The surface covered by this nanobody on the DNA repair protein RecO from Peptoniphilus was largely helical, with aromatic and aliphatic side chains bordered by charged residues and a neighboring strand. All structures and binding effects described here were computed, and none was measured.

Target sequence: MAINSDFIEGIVIYERKHGESSKILKIFTKELGNISIMAKGSCSPKSSILSLSQVFVEGLYLFRPGRNFYYIKSGRLINSNYELRNNFTNLCYASLILEIVEKSTLQSSSLNNIYRLLSKILRILCSSKDPLAKTMAFILKFMSFMGYRPILSVFDNNFFSLESGVVTKNSYTSYSIFKEDIYYLRNLLYTSLDKDFIYDEGRKKYLFFILTKYLKYNLEIGDFNSLKFL

Starting nanobody sequence: QVQLVESGGGMVQPGGSLRLSCAASGFTFSDDSMSWVRRAPGKGPEWVSYIWSDGIDTIYADSVKGRFTISRDNAKNTLYLQMNSLKPEDTALYYCARHESNGLFGLLYWGQGTQVTVSS

The two are predicted to dock like this:
């Protein structure tokens, strides 16, 4: 397959050392989705692709296709997202977000929207004081692009159904939530990731737990390793 | 078989220092990010510190920042935690933990732990 001569935007979502001086990467791109990369010589301090081959990095890449892997021909940084490394809690939430993208089966029609969402959330998490809320907002928007946008109606008694993603009056196979929880979730879903909303920490943790179950149920993915300490 | 063996714990007075070691075997140590995790009596696990596979970048929990230093020696397959200015709140069972090179969310393995007790 001949590679397009145009640069494409990508985010490194996975890295693993391979052999003495190379890495195997997964890079999420707008155009190609998740692609596997052999980053030859990328561990060398003098490598021209060293900075482009680190997890969380957003870059502009020129790829060359190979038999089992793409190769980085050249590129430049867009965002290093280095500040994530200064805050362990934000790092854990960013890692969960990468795990969600890696483990999900992404449709080509959603790639551009998911890419922009991922790029934005990583930048926000570099300095966020409320990474829990930001991650909840990411999950809601991500599920919407995946075709599972929740329907957040309000009743006198409210239950969230994991299967349907709908707030109902019926408690069967559903999680009890308060009216105020629903207004909070609407704000997270329908407002920019840049906006902050104050809410009770215990309620946020409960809603986050529900959202991770909602995501796992509908996308049919297993447990997330990044949740063990969140 | 993956093994992580922690050592260097003990009893120390407040303000004292200890250095923990973790000997790793059964995997390519230099490929994986590593952590120290602690469990205080009656509490759940708490992340203490994290170090990338190459040893360059490190992260600390706010409660230990400035007092603890994580390091690794990839040639010796050993992870370290230098703990200074110890407080009674640092009393815990300390584990080293391996993050499989699946990004930061790979399967965690950890050892039996080493006890650190800080008492006046």
């Amino acid at each position: 397959m001949a590679i397009n001569s145009d640069f494409i935007e990508g985010i490194v979502i996975y890295e693993r050392k391979h052999g003495e001086s190379s890495k195997i990467l997964k890079i999420f791109t707008k155009e190609l989705g998740n692609i596997s990369i052999m980053a030859k010589g990328s561990c060398s301090p003098k490598s021209s692709i060293l900075s482009l081959s680190q997890v969380f990095v957003e870059g502009l890449y020129l790829f060359r296709p190979g038999r089992n892997f793409y190769y980085i021909k050249s590129g430049r940084l867009i965002n290093s997202n280095y500040e994530l490394r200064n805050n362990f809690t934000n790092l854990c939430y960013a890692s969960l977000i990468l795990e969600i993208v890696e483990k999900s089966t992404l449709q080509s029609s959603s790639l551009n929207n998911i890419y922009r969402l991922l790029s934005k959330i990583l930048r926000i998490l570099c300095s966020s004081k409320d990474p829990l809320a930001k991650t909840m907002a990411f999950i809601l928007k991500f599920m919407s692009f995946m075709g599972y946008r929740p329907i957040l109606s309000v009743f006198d008694n409210n239950f969230f159904s994991l299967e349907s993603g709908v707030v109902t009056k019926n408690s069967y196979t559903s999680y009890s939530i308060f009216k105020e929880d629903i207004y909070y979730l609407r704000n997270l879903l329908y407002t920019s990731l840049d906006k902050d909303f104050i809410y009770d920490e215990g309620r946020k943790k409960y809603l986050f737990f529900i959202l991770t179950k909602y995501l796992k149920y509908n996308l049919e993915i297993g447990d997330f390793n990044s949740l063990k300490f969140l | 078989q993956v093994q992580l063996v922690e050592s260097g714990g003990g009893m120390v007075q407040p303000g004292g220092s200890l250095r923990l070691s973790c000997a790793a075997s059964g995997f390519t140590f230099s490929d994986d990010s590593m952590s120290w995790v602690r469990r205080a009596p009656g509490k759940g696990p708490e992340w203490v510190s994290y170090i990338w596979s190459d040893g360059i970048d490190t992260i600390y929990a706010d409660s230990v920042k400035g007092r603890f230093t994580i390091s690794r020696d990839n040639a010796k397959n050993t992870l370290y935690l230098q703990m200074n200015s110890l407080k009674p709140e640092d009393t815990a069972l300390y584990y080293c933990a391996r993050h499989e090179s699946n990004g930061l969310f790979g399967l965690l393995y950890w050892g039996q732990g080493t006890q650190v007790t800080v008492s006046s």

Numbering is sequential along each chain and follows no antibody scheme. At the start, the binder's framework and CDR2 covered target Phe88, Leu91 and Phe229, and CDR2 also met target Tyr82 and Arg85. CDR1 reached target Lys17, while CDR3 lay along the target helix from Leu91 to Glu102 and beside target Asn225. Each variant was compared with the parent sequence, the best design at that point.

## Variant 1: Gly103His

Gly103His, in CDR3, was predicted to be neutral. The glycine had no persistent contact, whereas histidine hydrogen-bonded to the backbone of target Ile13 and rested against target Tyr14, Val55 and Phe56. These added contacts brought no evident advantage, and the substitution was not retained.

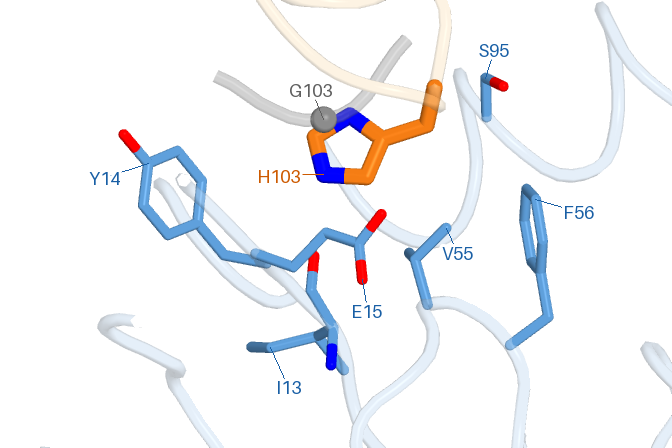
Gly103His is shown with the old side chain in gray, the new one in orange, and target residues, including Ile13, Tyr14, Val55 and Phe56, in blue. Each close-up shows one of several predicted models, with close polar atoms joined by dashes; the discussion ignores those that don't recur across predictions.

## Variant 2: Tyr50Met/Trp52Val

The CDR2 pair Tyr50Met/Trp52Val was predicted to bind more weakly. In the parent sequence, Tyr50 lay against target Phe88 and Leu91, and Trp52 against target Arg85 and Leu91. The variant could not be placed reliably. Losing aromatic cover over this patch was a plausible cause, although neither substitution was tested alone.

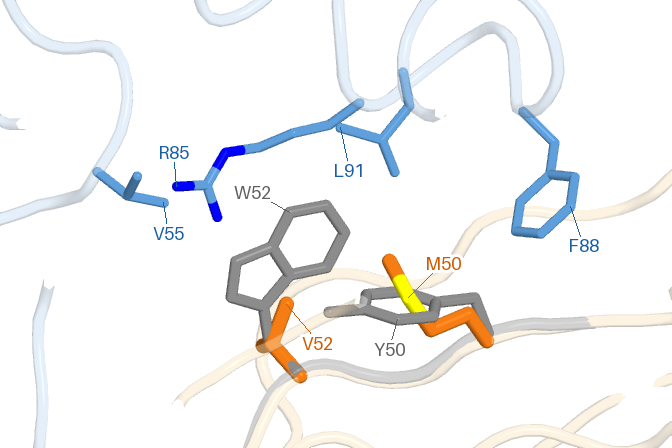
Tyr50Met/Trp52Val is overlaid on the parent pose beside target Val55, Arg85, Phe88 and Leu91.

## Variant 3: Trp52Glu

With Trp52Glu, computed binding went down. No dependable model showed what replaced the indole's contacts with target Arg85 and Leu91. Glutamate could in principle pair with the arginine, but the result suggested that this CDR2 position was better served by a broad, mostly nonpolar ring.

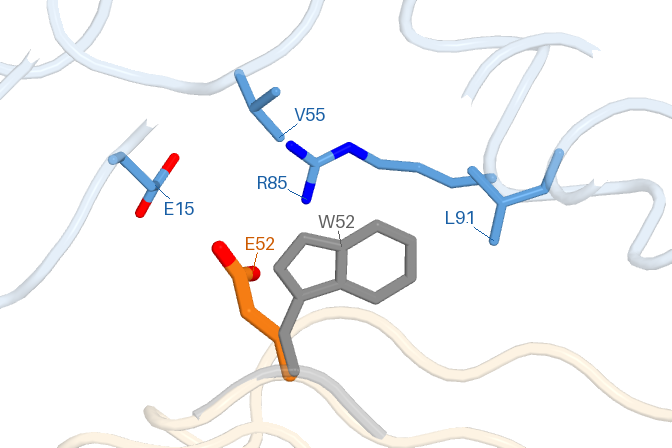
Trp52Glu is superimposed on the parent pose near target Glu15, Val55, Arg85 and Leu91.

## Variant 4: Ile59Gln/Ser101Phe/Phe105Asp

Ile59Gln/Ser101Phe/Phe105Asp came out behind in the prediction. Ile59 of CDR2 had contacted target Arg85 and Phe88. In CDR3, Ser101 had grazed target Tyr14 and Glu15, and Phe105 had rested on target Leu98, Glu99 and Glu102. The new arrangement was uncertain. Aspartate near those glutamates may have been repelled, but the three effects could not be separated.

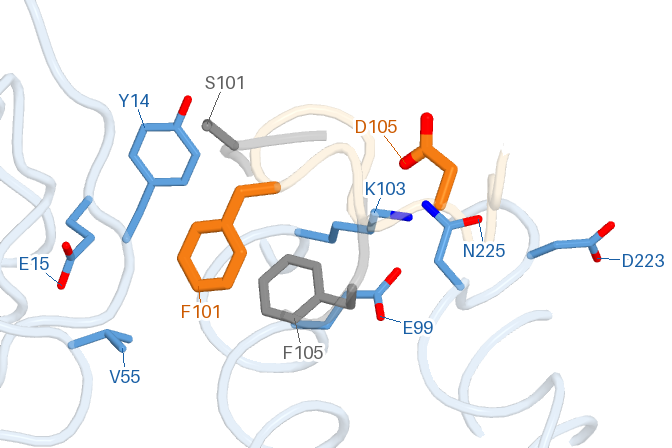
Ser101Phe and Phe105Asp are overlaid on the parent pose near target Tyr14, Glu15, Glu99 and Asn225.

## Variant 5: Thr58Trp/Ile59Ser

Predicted binding was weaker for Thr58Trp/Ile59Ser in CDR2. Thr58 had only brushed target Arg85, while Ile59 had sat against target Arg85 and Phe88. The variant had no well-defined binding mode, so either the lost isoleucine packing or the added tryptophan bulk could have been responsible.

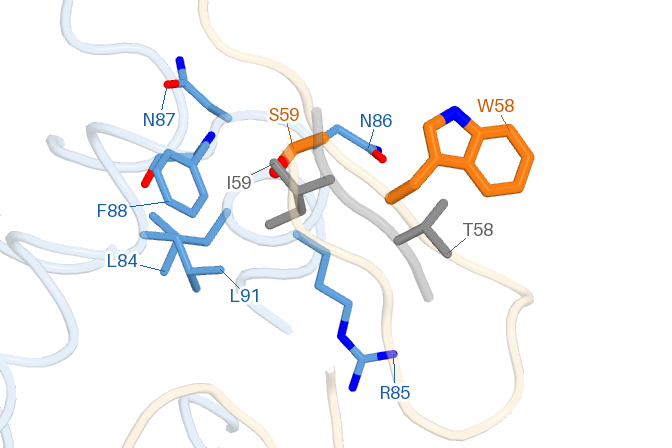
Thr58Trp/Ile59Ser is shown with target Arg85, Asn86, Asn87 and Phe88.

## Variant 6: Asn102Tyr

Asn102Tyr, in CDR3, was predicted to be deleterious. The asparagine had no stable target contact at this stage, and the tyrosine variant could not be positioned with confidence. The contacts therefore did not explain the result.

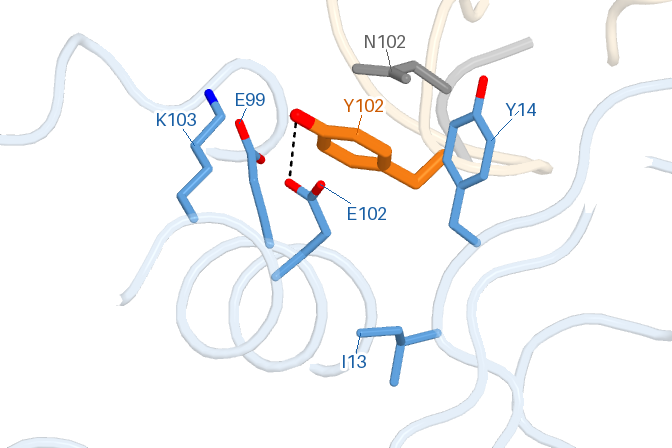
Asn102Tyr is shown near target Ile13, Tyr14, Glu99, Glu102 and Lys103.

## Variant 7: Asp57Glu

Asp57Glu left computed binding about the same. Both acids at this CDR2 position formed a hydrogen bond to target Tyr82 and a salt bridge with target Arg85, suggesting that the site tolerated extra length when the carboxylate remained. Elsewhere, binder Gly106 lost its backbone hydrogen bond to target Asn225, and binder Leu108 left target Lys228. The starting design remained the parent sequence.

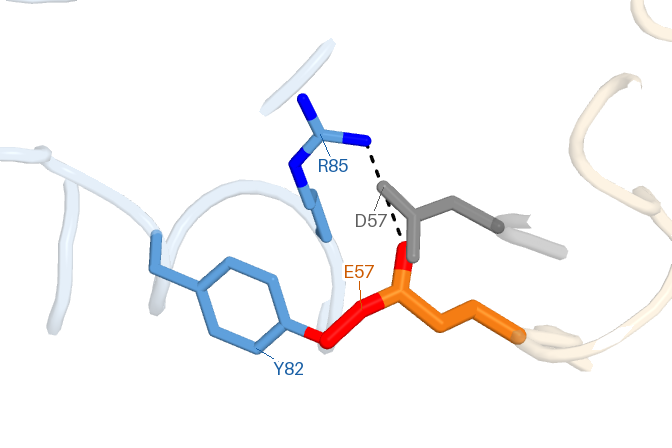
Asp57Glu is shown with target Tyr82 and Arg85.

## Variant 8: Asp31Asn/Phe105Tyr

Asp31Asn/Phe105Tyr was predicted to bind more tightly and became the parent sequence. In CDR1, Asp31 had leaned on target Lys17, whereas Asn31 only skimmed target Arg16 and Lys17. In CDR3, Tyr105 kept contact with target Leu98 and Glu99, exchanged target Glu102 for Tyr14, and hydrogen-bonded through its backbone to target Asn225. Binder Asn102 also came against target Glu15. A more polar ring may have suited this partly charged surface, but neither substitution was isolated.

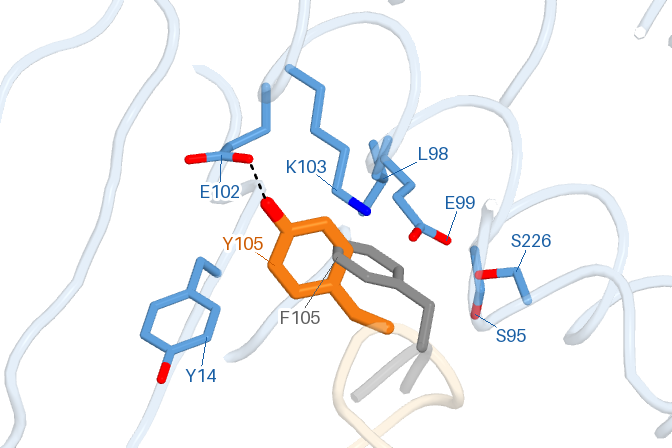
Phe105Tyr is shown among target Tyr14, Leu98, Glu99 and Glu102.

## Variant 9: Gly106Thr/Leu107Ile

Computed binding fell sharply with Gly106Thr/Leu107Ile in CDR3. The Gly106 backbone had hydrogen-bonded to target Asn225, which Leu107 touched lightly. No reliable complex emerged for the variant. Adjacent beta-branched residues restrict the backbone and may have disfavored the loop's bound shape.

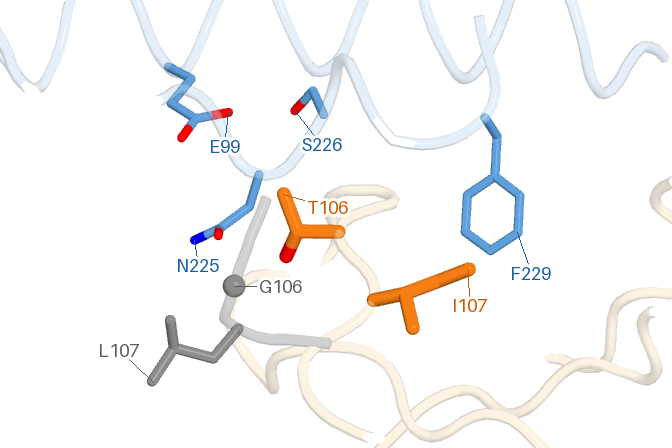
Gly106Thr/Leu107Ile is overlaid on the parent pose beside target Glu99, Asn225, Ser226 and Phe229.

## Variant 10: Asn31Gln/Trp52Lys/Leu108Tyr

Asn31Gln/Trp52Lys/Leu108Tyr, with one substitution in each CDR, came out far behind in the prediction. Asn31 had been peripheral, but Trp52 had covered target Val55, Arg85 and Leu91, and Leu108 had met target Lys228 and Phe229. The new contacts were unresolved. Replacing the indole with a positive charge beside target Arg85 was a likely liability, though the other changes may have contributed.

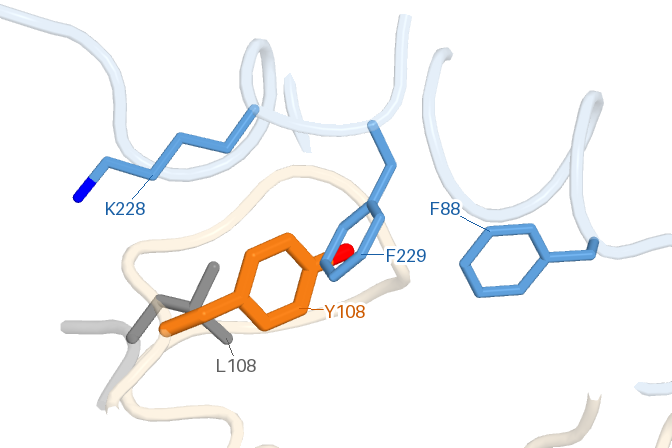
Leu108Tyr is superimposed on the parent pose near target Phe88, Lys228 and Phe229.

## Variant 11: Asn102Gly

Asn102Gly was predicted to bind more weakly. In the current parent sequence, this CDR3 asparagine lay against target Glu15 and hydrogen-bonded to it, whereas glycine only grazed target Glu15 and Val55. Binder Ile59 gained contact with target Asn86, and binder Arg98 no longer sat near the like charge of target Arg16. Those changes apparently did not offset the lost amide or the added loop flexibility.

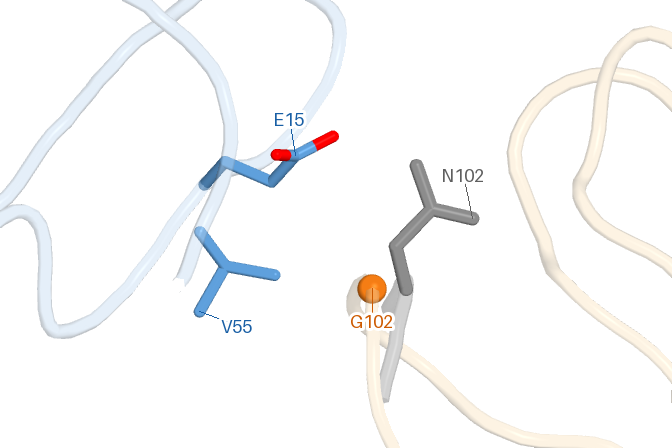
Asn102Gly is shown with target Glu15 and Val55.

## Variant 12: Trp52Tyr

Trp52Tyr was predicted to be strongly deleterious. Tryptophan had spanned target Val55, Arg85 and Leu91, and the tyrosine variant found no trustworthy placement. Together with the other replacements at this CDR2 position, this suggested that the size and shape of the indole mattered beyond aromatic character alone.

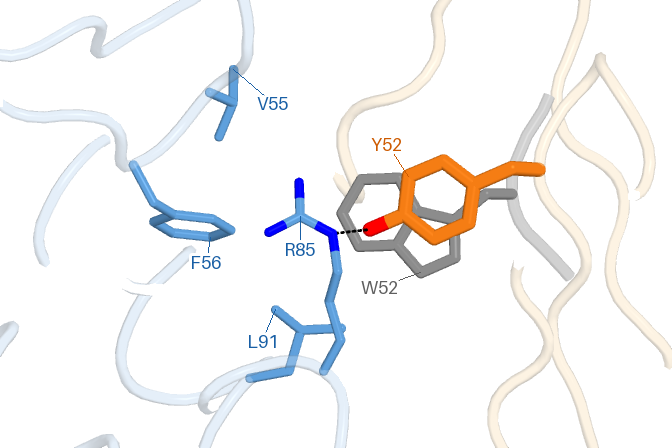
Trp52Tyr is shown beside target Val55, Phe56, Arg85 and Leu91.

## Variant 13: Asp57Tyr/Ile59Ser/Leu108Met

Predicted binding was much weaker for Asp57Tyr/Ile59Ser/Leu108Met. CDR2 lost the carboxylate that engaged target Tyr82 and Arg85, along with the isoleucine lying on target Arg85, Asn87 and Phe88. CDR3 lost the leucine beside target Lys228 and Phe229. The resulting geometry was uncertain, but the combined changes around target Arg85 offered a plausible explanation.

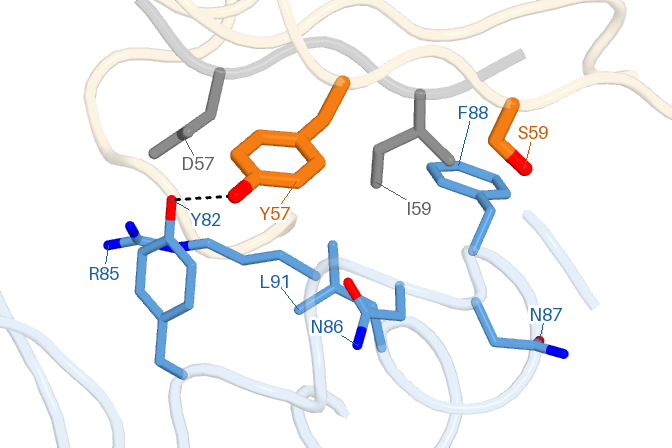
Asp57Tyr and Ile59Ser are shown with target Tyr82, Arg85, Asn87 and Phe88.

## Variant 14: Leu107Pro

Leu107Pro came out ahead in the prediction and was carried forward. Both residues made only glancing contact with target Asn225, and the gains appeared elsewhere in CDR3. Binder Ser101 and Tyr105 formed hydrogen bonds to the backbone of target Glu15, and the backbone of binder Leu104 bonded to that of target Ser226. Proline may therefore have acted indirectly, holding the loop in a shape that fitted the target.

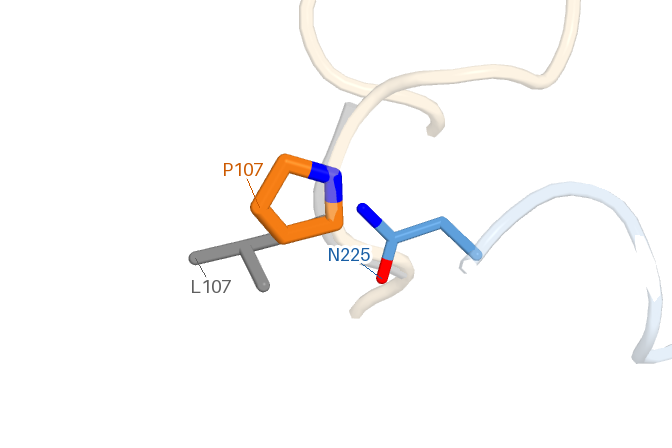
Leu107Pro is shown beside target Asn225.

## Variant 15: Thr58Gln/Asn102Lys/Gly106Val

With Thr58Gln/Asn102Lys/Gly106Val, computed binding dropped steeply. Thr58 in CDR2 and Gly106 in CDR3 had lightly touched target Arg85 and Asn225, respectively, while Asn102 had hydrogen-bonded to target Glu15. The variant could not be modelled with confidence, so a lysine salt bridge to that glutamate was not established. Losing the amide or the glycine's backbone freedom may have contributed.

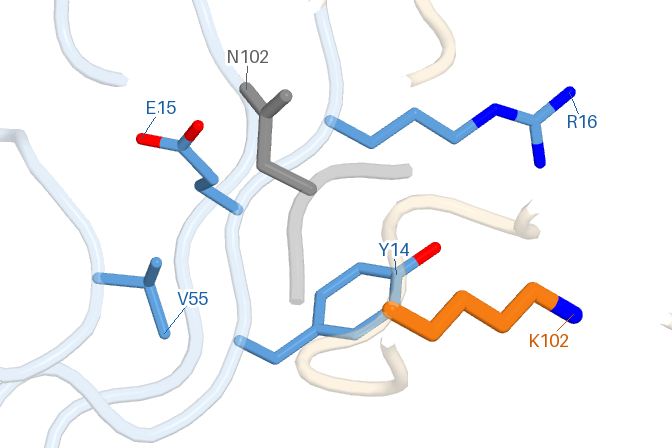
Asn102Lys is overlaid on the parent pose near target Tyr14, Glu15, Arg16 and Val55.

## Variant 16: Ser30Asp/Leu104Ser/Tyr105Thr

Ser30Asp/Leu104Ser/Tyr105Thr was predicted to be beneficial and became the parent sequence. In CDR1, Asp30 turned a marginal contact with target Lys17 into a salt bridge, and binder Asn31 gained a hydrogen bond to that lysine's backbone.

CDR3 rearranged. Leu104 had occupied target Phe88, Leu91 and Cys92, while Tyr105 had lain against target Tyr14, Val55, Ser95 and Glu99. Thr105 took over the leucine's site and hydrogen-bonded to target Ser95 through both side chain and backbone, leaving Ser104 with little contact. Binder Pro107 settled onto target Lys228 and Phe229, as binder Leu108 left the former and binder His99 the latter. Binder Ser101 lost its bond to target Glu15. Threonine's methyl and hydroxyl groups appeared to suit this nonpolar site with a polar edge, although no single substitution could be credited.

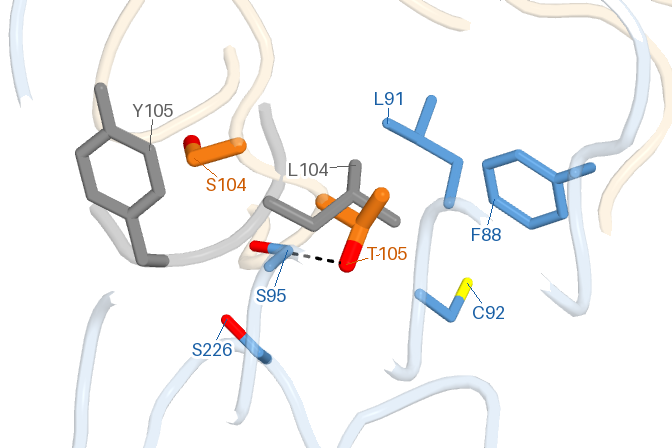
Leu104Ser and Tyr105Thr are shown with the previous binder overlaid on the new pose, near target Phe88, Leu91, Cys92 and Ser95.

## Variant 17: Asp57Thr/Ser101Gly/Gly103Val

Asp57Thr/Ser101Gly/Gly103Val was predicted to bind far more weakly and was not retained. In CDR2, Thr57 still touched target Arg85 but lacked the salt bridge and the hydrogen bond to target Tyr82. In CDR3, Gly101 gave up the serine's contact with target Tyr14, while binder Asn102 and Thr105 lost packing against target Glu15 and Phe88, respectively. Firmer contact between Val103 and target Val55, and a backbone hydrogen bond from binder Ser104 to target Ser226, apparently did not compensate. The missing carboxylate was a likely contributor, though its effect was not isolated.

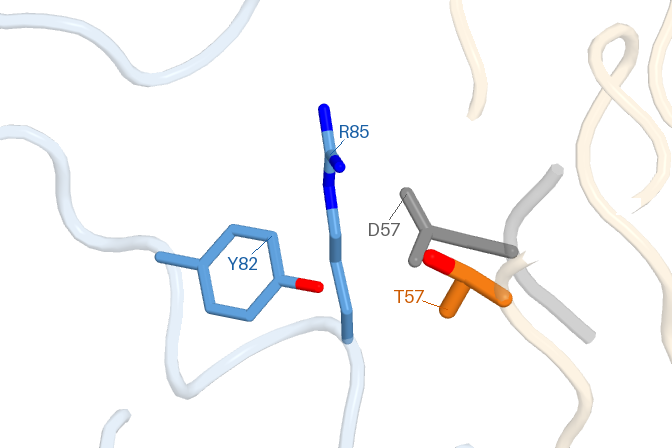
Asp57Thr is shown with target Tyr82 and Arg85.

## Final design and target preferences

Variant 16 was the best design overall, differing from the start by Ser30Asp/Asp31Asn/Leu104Ser/Phe105Thr/Leu107Pro. Its predicted binding was much stronger than that of the starting nanobody, and its interface was modelled with confidence.

Final sequence: QVQLVESGGGMVQPGGSLRLSCAASGFTFDNDSMSWVRRAPGKGPEWVSYIWSDGIDTIYADSVKGRFTISRDNAKNTLYLQMNSLKPEDTALYYCARHESNGSTGPLYWGQGTQVTVSS

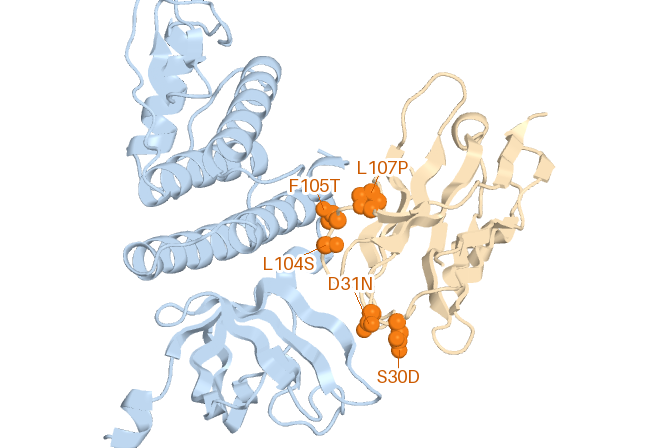
The final complex is shown with the target in pale blue, the binder in pale orange, and side chains that differ from the start as orange spheres.

The predictions favored nonpolar cover over target Phe88, Leu91 and Phe229, supplied by binder Tyr50, Trp52 and Ile59 in CDR2 and by the untested framework residues Val37, Trp47 and Trp110. The evidence was clearest for tryptophan at binder position 52. Beside this core, they favored an acid at binder position 57, either aspartate or glutamate, to engage target Tyr82 and Arg85.

In CDR3, single substitutions supported Asn102, facing target Glu15, and Pro107, which probably shaped the loop. Binder Thr105 beside target Ser95, the neighboring Ser104, and Asp30 opposite target Lys17 were favored as a group. The predictions argued against replacing binder Trp52, even with tyrosine, or exchanging Asn102 for glycine or tyrosine. Combined substitutions argued less directly against polar residues at binder position 59, loss of the acid at 57, and branched residues in place of Gly106. Extra contacts alone, as with binder His103, did not ensure stronger predicted binding.